# A nanobody against a polysaccharide biosynthesis domain-containing protein

The target is a polysaccharide biosynthesis domain-containing protein: MDPKFLKLTKLDEKIYSTFRETFKELDIKLLKPDDLKSDEAKETWRPFCNQFEGLIEDFNYGTLLRLDCEKDYTEENTIFATRVQFFAVEIARNREGYNNTVFMSKSSKS

The starting nanobody, numbered sequentially along its chain: QVQLVESGGGLVQAGGSLRLSCAASGSISSAIQLGWYRQAPGKQRELVAAIGKGSFPIYADSVKGRFTLSRDNAKNTVYLQMNSLKPEDTAVYYCNVFIGGNYWGQGTQVTVSS

Computed backbone of the complex, before any changes:
């Protein structure tokens, strides 16, 4: 299925529109840890995420987020984010074409 | 719509092993992220292990080297092999899958006695 049409939540439209109004120029193809974790970044992210408290049950749970959207979840390419941060970035990546590339993933050992 | 059912929890002595299973009602091969969380009484639910769209699992530091996350796409099942269990691993363990939606299981209790 084309990533542009994938839904992650019932609130995807609200999350995406608010995200891009708030983070107009954030490069979501390659995130830097400071884009999420610096004091300056947290001043913007906190009110953004908090507007979804009570609307998204797991809004602040720790969640894996890839830094480079063209690479896999490795320790070097993964950061812990809140659930709402994960939704905002991944919804935007889906809609803006950054998740169209399919990595030929290595099989997980069973 | 995906239903998740966890199993394999129980009571085990410290140093023992358990294998948790999470059976999904449909295909999980296209999941964006799937994995396991746990919640001890009075604590926040924390990520234990997850696999993203790739096949490489990521673990919380507290379980690295002791727990192994795997999946069997043919059986639509996610596993958590837990070895060298400690009393601090006592918690309810929850399966979580992102696949066209955000789905949680009901949880399975793991109790590790000293």
């Amino acid at each position: 299925m084309d990533p542009k049409f994938l839904k992650l939540t019932k609130l995807d439209e609200k999350i995406y529109s608010t995200f891009r109004e708030t983070f107009k120029e954030l490069d979501i193809k390659l995130l830097k840890p400071d884009d999420l974790k610096s004091d300056e970044a947290k001043e913007t992210w906190r009110p953004f995420c908090n507007q979804f408290e009570g609307l998204i049950e797991d809004f602040n749970y720790g969640t894996l987020l890839r830094l480079d959207c063209e690479k896999d979840y490795t320790e070097e390419n993964t950061i812990f984010a809140t659930r709402v941060q994960f939704f905002a970035v991944e919804i935007a990546r889906n809609r803006e074409g950054y998740n169209n590339t399919v990595f030929m993933s290595k099989s997980s050992k069973s | 719509q995906v239903q998740l059912v966890e199993s394999g929890g129980g009571l085990v002595q410290a140093g023992g092993s358990l294998r948790l299973s999470c059976a999904a009602s449909g295909s999980i091969s296209s999941a964006i992220q799937l994995g396991w969380y746990r919640q001890a009484p009075g604590k926040q639910r924390e990520l234990v292990a997850a696999i993203g769209k790739g096949s490489f699992p990521i673990y919380a530091d507290s379980v690295k080297g002791r727990f192994t996350l795997s999946r069997d796409n043919a059986k639509n099942t996610v596993y958590l092999q837990m070895n060298s269990l400690k009393p601090e691993d006592t918690a309810v363990y929850y399966c979580n899958v992102f696949i066209g939606g955000n789905y949680w299981g009901q949880g399975t209790q793991v109790t590790v006695s000293s």

All structures and outcomes here are computed predictions, and none has been tested experimentally.

## The CDR2 tip and CDR3

The first design makes S55G in CDR2, where the serine has no steady contact with the target. With this replacement, what we see is tighter predicted binding, so it is kept. G55 only grazes target Y73 and T74, while binder F98 stops packing against target R83, and N102 against target F87. These contacts don't explain the gain; perhaps glycine lets the loop turn more comfortably.

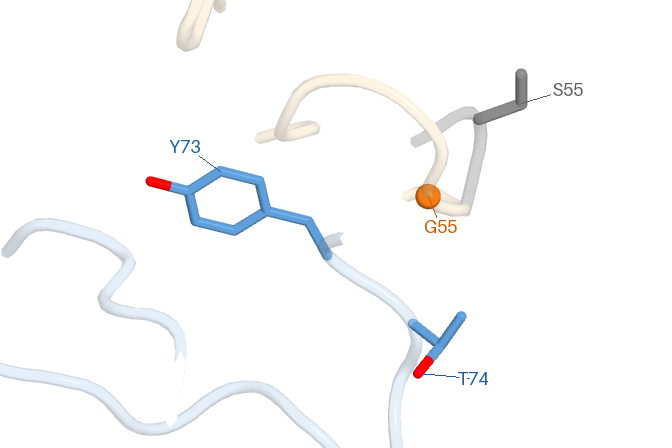
S55G near target Y73 and T74, with the old binder laid onto the new pose, the old side chain gray, the new residue orange and the target blue. The close-ups each come from a single predicted structure, whose polar contacts are dashed; the description keeps to bonds found in a majority of the models.

Next is G54T+N102Y. G54 brushes target D72 and Y73, and N102, in CDR3, hydrogen-bonds to target D58 and R83. Relative to the best design so far, the pair greatly weakens the modelled association. No reliable pose emerges. Tyrosine may be too bulky to bridge the two charged residues, or threonine may strain the loop; the effects can't be separated.

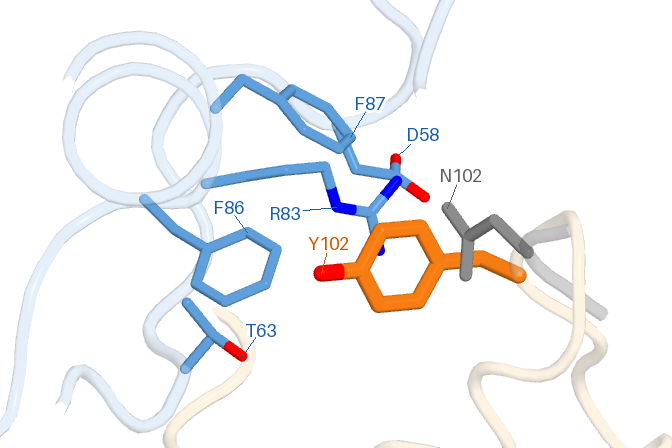
N102Y beside target D58, R83 and F87.

## The patch around target L64

G52D replaces a CDR2 glycine in light contact with target L64 and Y73. Examining predicted binding, we find a large loss, and the binder cannot be placed with confidence. There is probably little room here for a side chain.

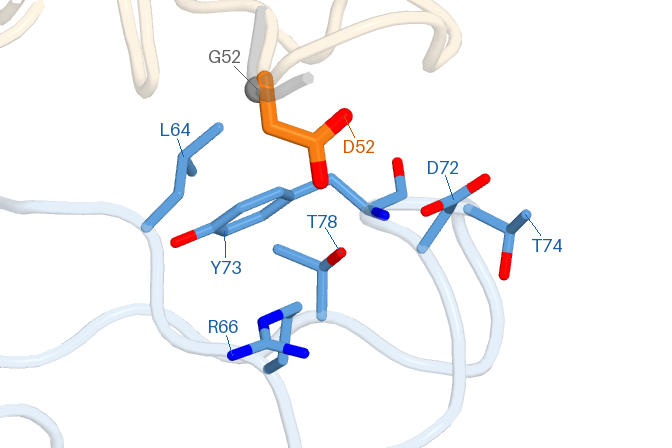
G52D laid onto the earlier design's pose, near target L64, D72 and Y73.

Q33G removes a CDR1 side chain that rests against target L64 and hydrogen-bonds to its backbone. If the binder acquires it, the complex is expected to be far less stable. The pose becomes uncertain, plausibly because glycine supplies neither the packing nor the hydrogen bond.

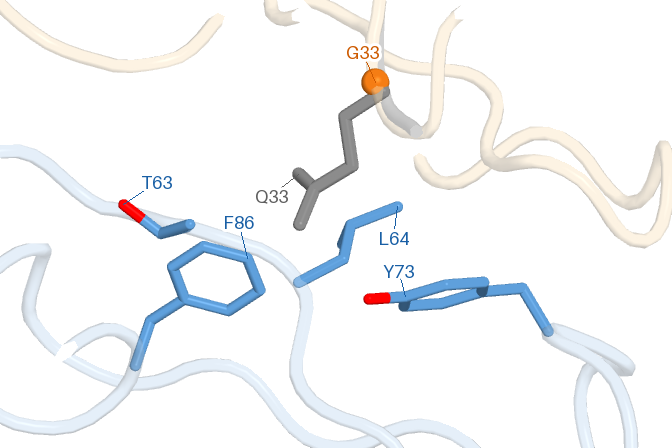
Q33G laid onto the earlier design's pose, near target T63 and L64.

I58R changes a CDR2 isoleucine lying against target L64, T78 and F80. This binder is predicted to outbind the best design so far, and R58 is carried forward. Arginine keeps the L64 and F80 packing but loses T78, and binder Q33 gains a hydrogen bond to target T63. The site may prefer a residue that can touch L64 while offering a polar end to water.

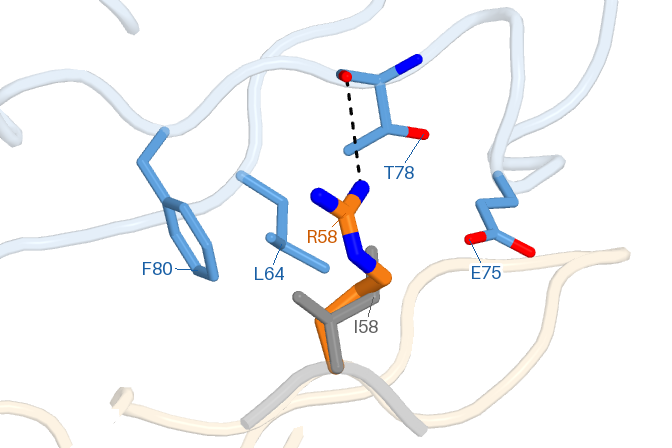
I58R with target L64, T78 and F80.

## CDR3 and the flanks of CDR2

F98I+G100S alters CDR3, where F98 sits against target R83, F86 and F87, and G100 skims target K7. The pair makes predicted binding stronger, and both are kept. I98 retains R83 and F86, while S100 only brushes target L6 and K7. Binder N102 now meets target F87, I32 meets F86, and G101 forms a backbone hydrogen bond with K7, although binder K53 leaves target K106. A smaller hydrophobe may let its neighbours settle closer, but neither replacement can take the credit alone.

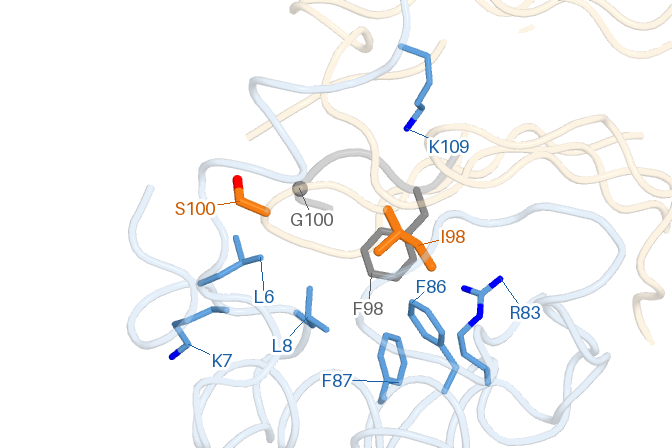
F98I+G100S with target L6, K7, R83, F86 and F87.

R58G+I99A trims the arginine lying on target L64 and F80, and a CDR3 isoleucine just touching target L6 and L8. If we introduce both, we see much looser binding in the model. G58 hardly reaches L64, and A99 stays peripheral. Some new packing appears elsewhere, but binder Q33 loses its packing on target L64, and I32 and K53 lose their hold on target Y73. Lost packing at 58 or altered loop shape could be responsible.

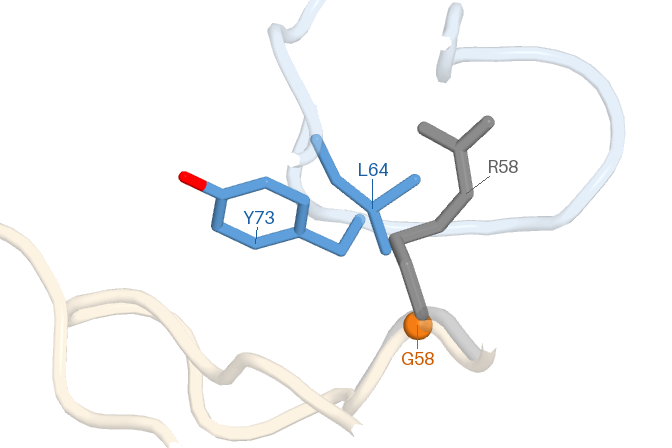
R58G near target L64 and Y73, with the old binder laid onto the new pose.

G54V changes only the CDR2 glycine that grazes target D72, Y73 and T74. Relative to the best design so far, it sharply weakens the predicted association. The binder adopts a different pose, with V54 against target K14, Q51 and F52 and its backbone hydrogen-bonded to Q51. The original arrangement probably needs glycine's small size or backbone freedom.

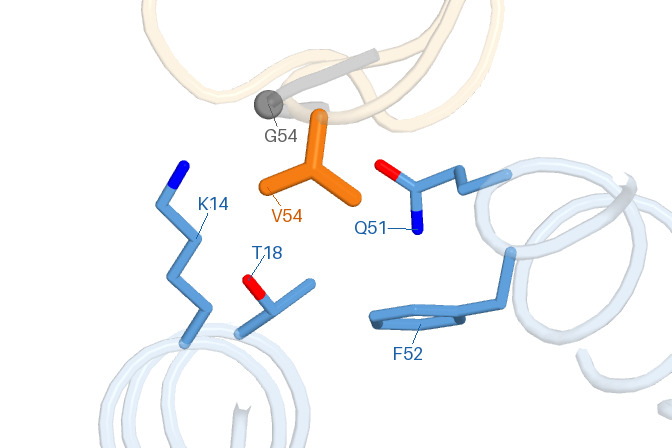
G54V near target K14, Q51 and F52, with the old binder laid onto the new pose.

## Target K7, Y73 and F86

S100D replaces the CDR3 serine that brushes target L6 and K7. On predicted binding, the result is rough parity with the best design so far, and serine stays. Aspartate makes the same faint contacts, so its charge apparently gains little from the nearby lysine.

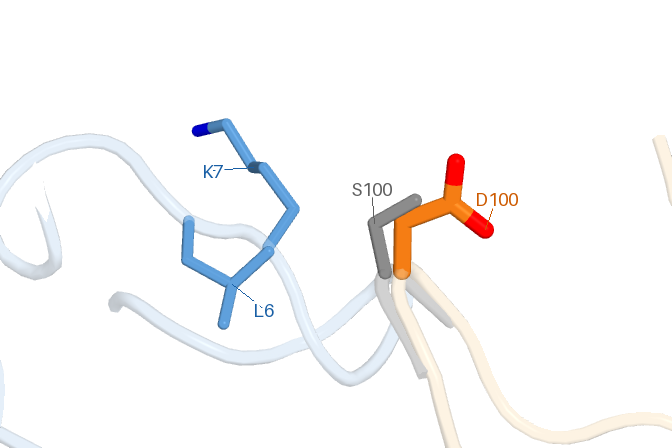
S100D beside target L6 and K7.

I32S changes a CDR1 isoleucine nestled against target Y73 and F86. With it, the complex is expected to be less stable. Serine scarcely reaches either ring, and binder G101 loses its backbone hydrogen bond to target K7. The aromatic pair seems to need a larger, nonpolar partner.

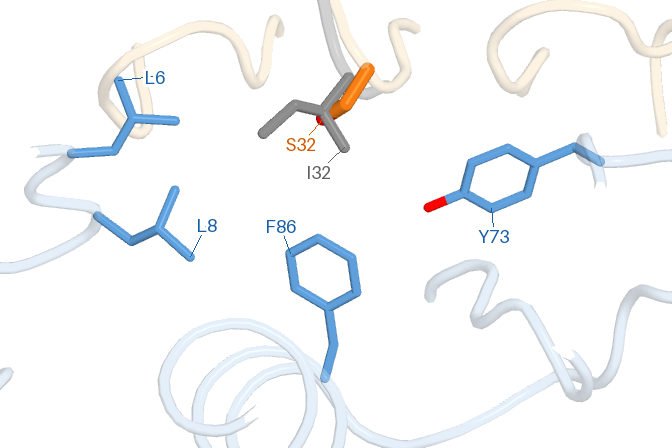
I32S with target Y73 and F86.

## CDR2 against target L64 and Y73

G52S adds a small polar side chain where glycine lightly touches target L64 and Y73. This binder is predicted to fall far short of the best design so far. It has no dependable pose, which suggests that even serine crowds the site or disturbs the loop.

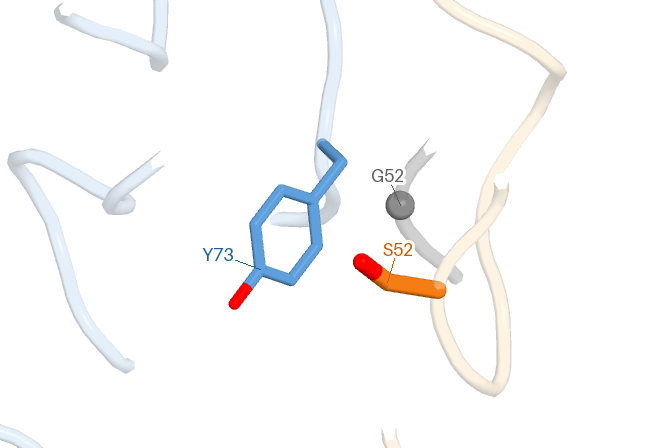
G52S beside target Y73.

G52D now goes into the binder carrying R58, I98 and S100, where G52 still skims target L64 and Y73. It makes computed binding much weaker. This time there is a pose, with D52 against Y73, but binder I32 loses that ring, Q33 its packing on target L64, and Y37 its packing on target Y61. New contacts from framework Y37 and L47 around target T63 and L64 don't compensate. The added side chain seems to displace better contacts.

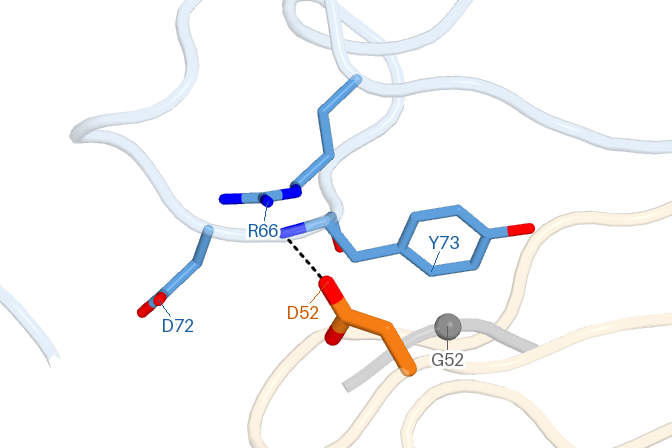
G52D with target R66, D72 and Y73.

I51N+G52D combines that aspartate with a change to the neighbouring isoleucine, which just reaches target L64. Introducing both gives far looser predicted binding, with no trustworthy pose. G52D is very damaging alone, so we learn little about I51N.

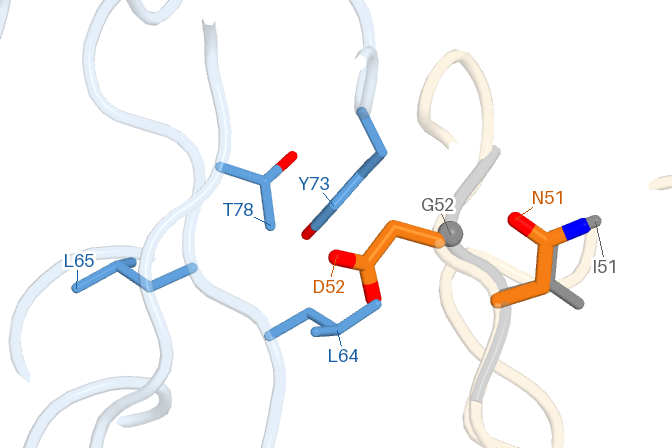
I51N+G52D laid onto the earlier design's pose, near target L64 and Y73.

R58S shortens the side chain resting on target L64 and F80. Relative to the best design so far, it leaves the modelled association about unchanged, and arginine stays. Serine keeps L64 but gives up F80, and binder I32 and K53 lose their contacts with target Y73. Arginine's charge and length thus appear dispensable, and the same Y73 losses are unlikely by themselves to explain the result for R58G+I99A.

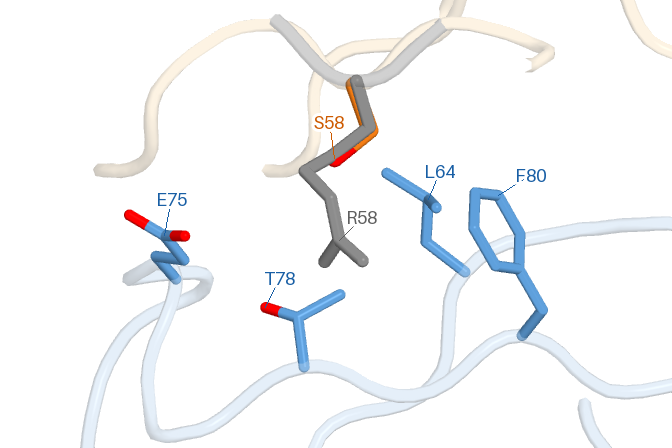
R58S with target L64 and F80.

## Around target T63 and R83

Q33F+G54H replaces the glutamine hydrogen-bonded to target T63 and the L64 backbone, and the glycine beside target D72, Y73 and T74. Examining predicted binding, we find a large loss. F33 lies against target Y73 and F86 without those hydrogen bonds, while H54 engages target D72, V102 and F103. Other packing rearranges, with binder A50 leaving target L64 and I32 leaving Y73. Both positions are sensitive on their own, so either replacement could be responsible.

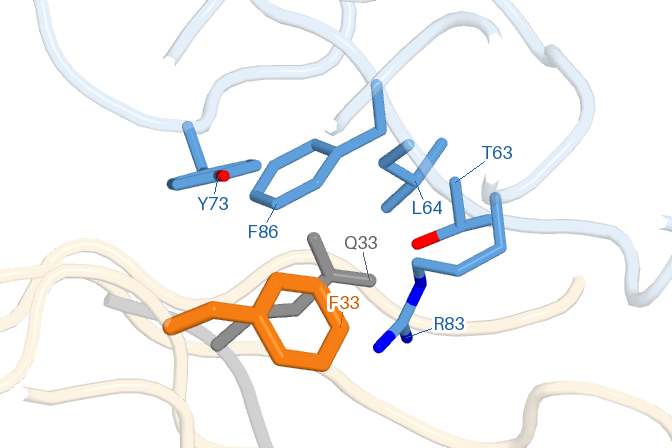
Q33F with target T63, L64, Y73 and F86.

I98R puts a charge in place of the CDR3 isoleucine lying on target R83 and F86. With it, the complex is expected to be far less stable. No convincing pose is found. Arginine would probably be repelled by R83 and poorly solvated beside the phenylalanines.

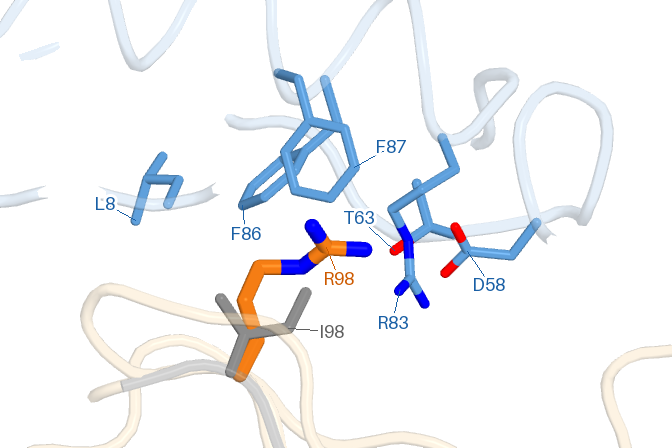
I98R laid onto the earlier design's pose, near target R83, F86 and F87.

## The whole interface

The best design overall carries S55G+I58R+F98I+G100S. It is predicted to bind far better than the start, with a confidently modelled interface.

Its sequence is: QVQLVESGGGLVQAGGSLRLSCAASGSISSAIQLGWYRQAPGKQRELVAAIGKGGFPRYADSVKGRFTLSRDNAKNTVYLQMNSLKPEDTAVYYCNVIISGNYWGQGTQVTVSS

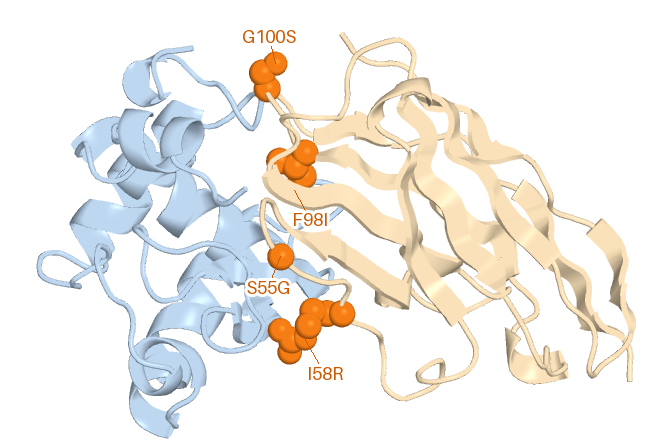
The final complex, with the target pale blue, the binder pale orange and the side chains that differ from the start as orange spheres.

The predictions favor glutamine at binder position 33, hydrogen-bonding to target T63 and L64, and hydrophobic side chains at 32 and 98 around target F86. The modelled interface also rests on binder Y37, N96 and N102 bonding to target R83, N102 and W104 bonding to target D58, and framework Y37, R45 and W104 covering target Y61, though none of these is varied alone.

In CDR2, the predictions favor glycine at 52, 54 and 55, and a polar residue at 58 that still reaches target L64. Position 100 accepts serine or aspartate. They argue against adding side chains at 52 or 54, removing the amide at 33, making 32 small and polar, or placing a positive charge at 98.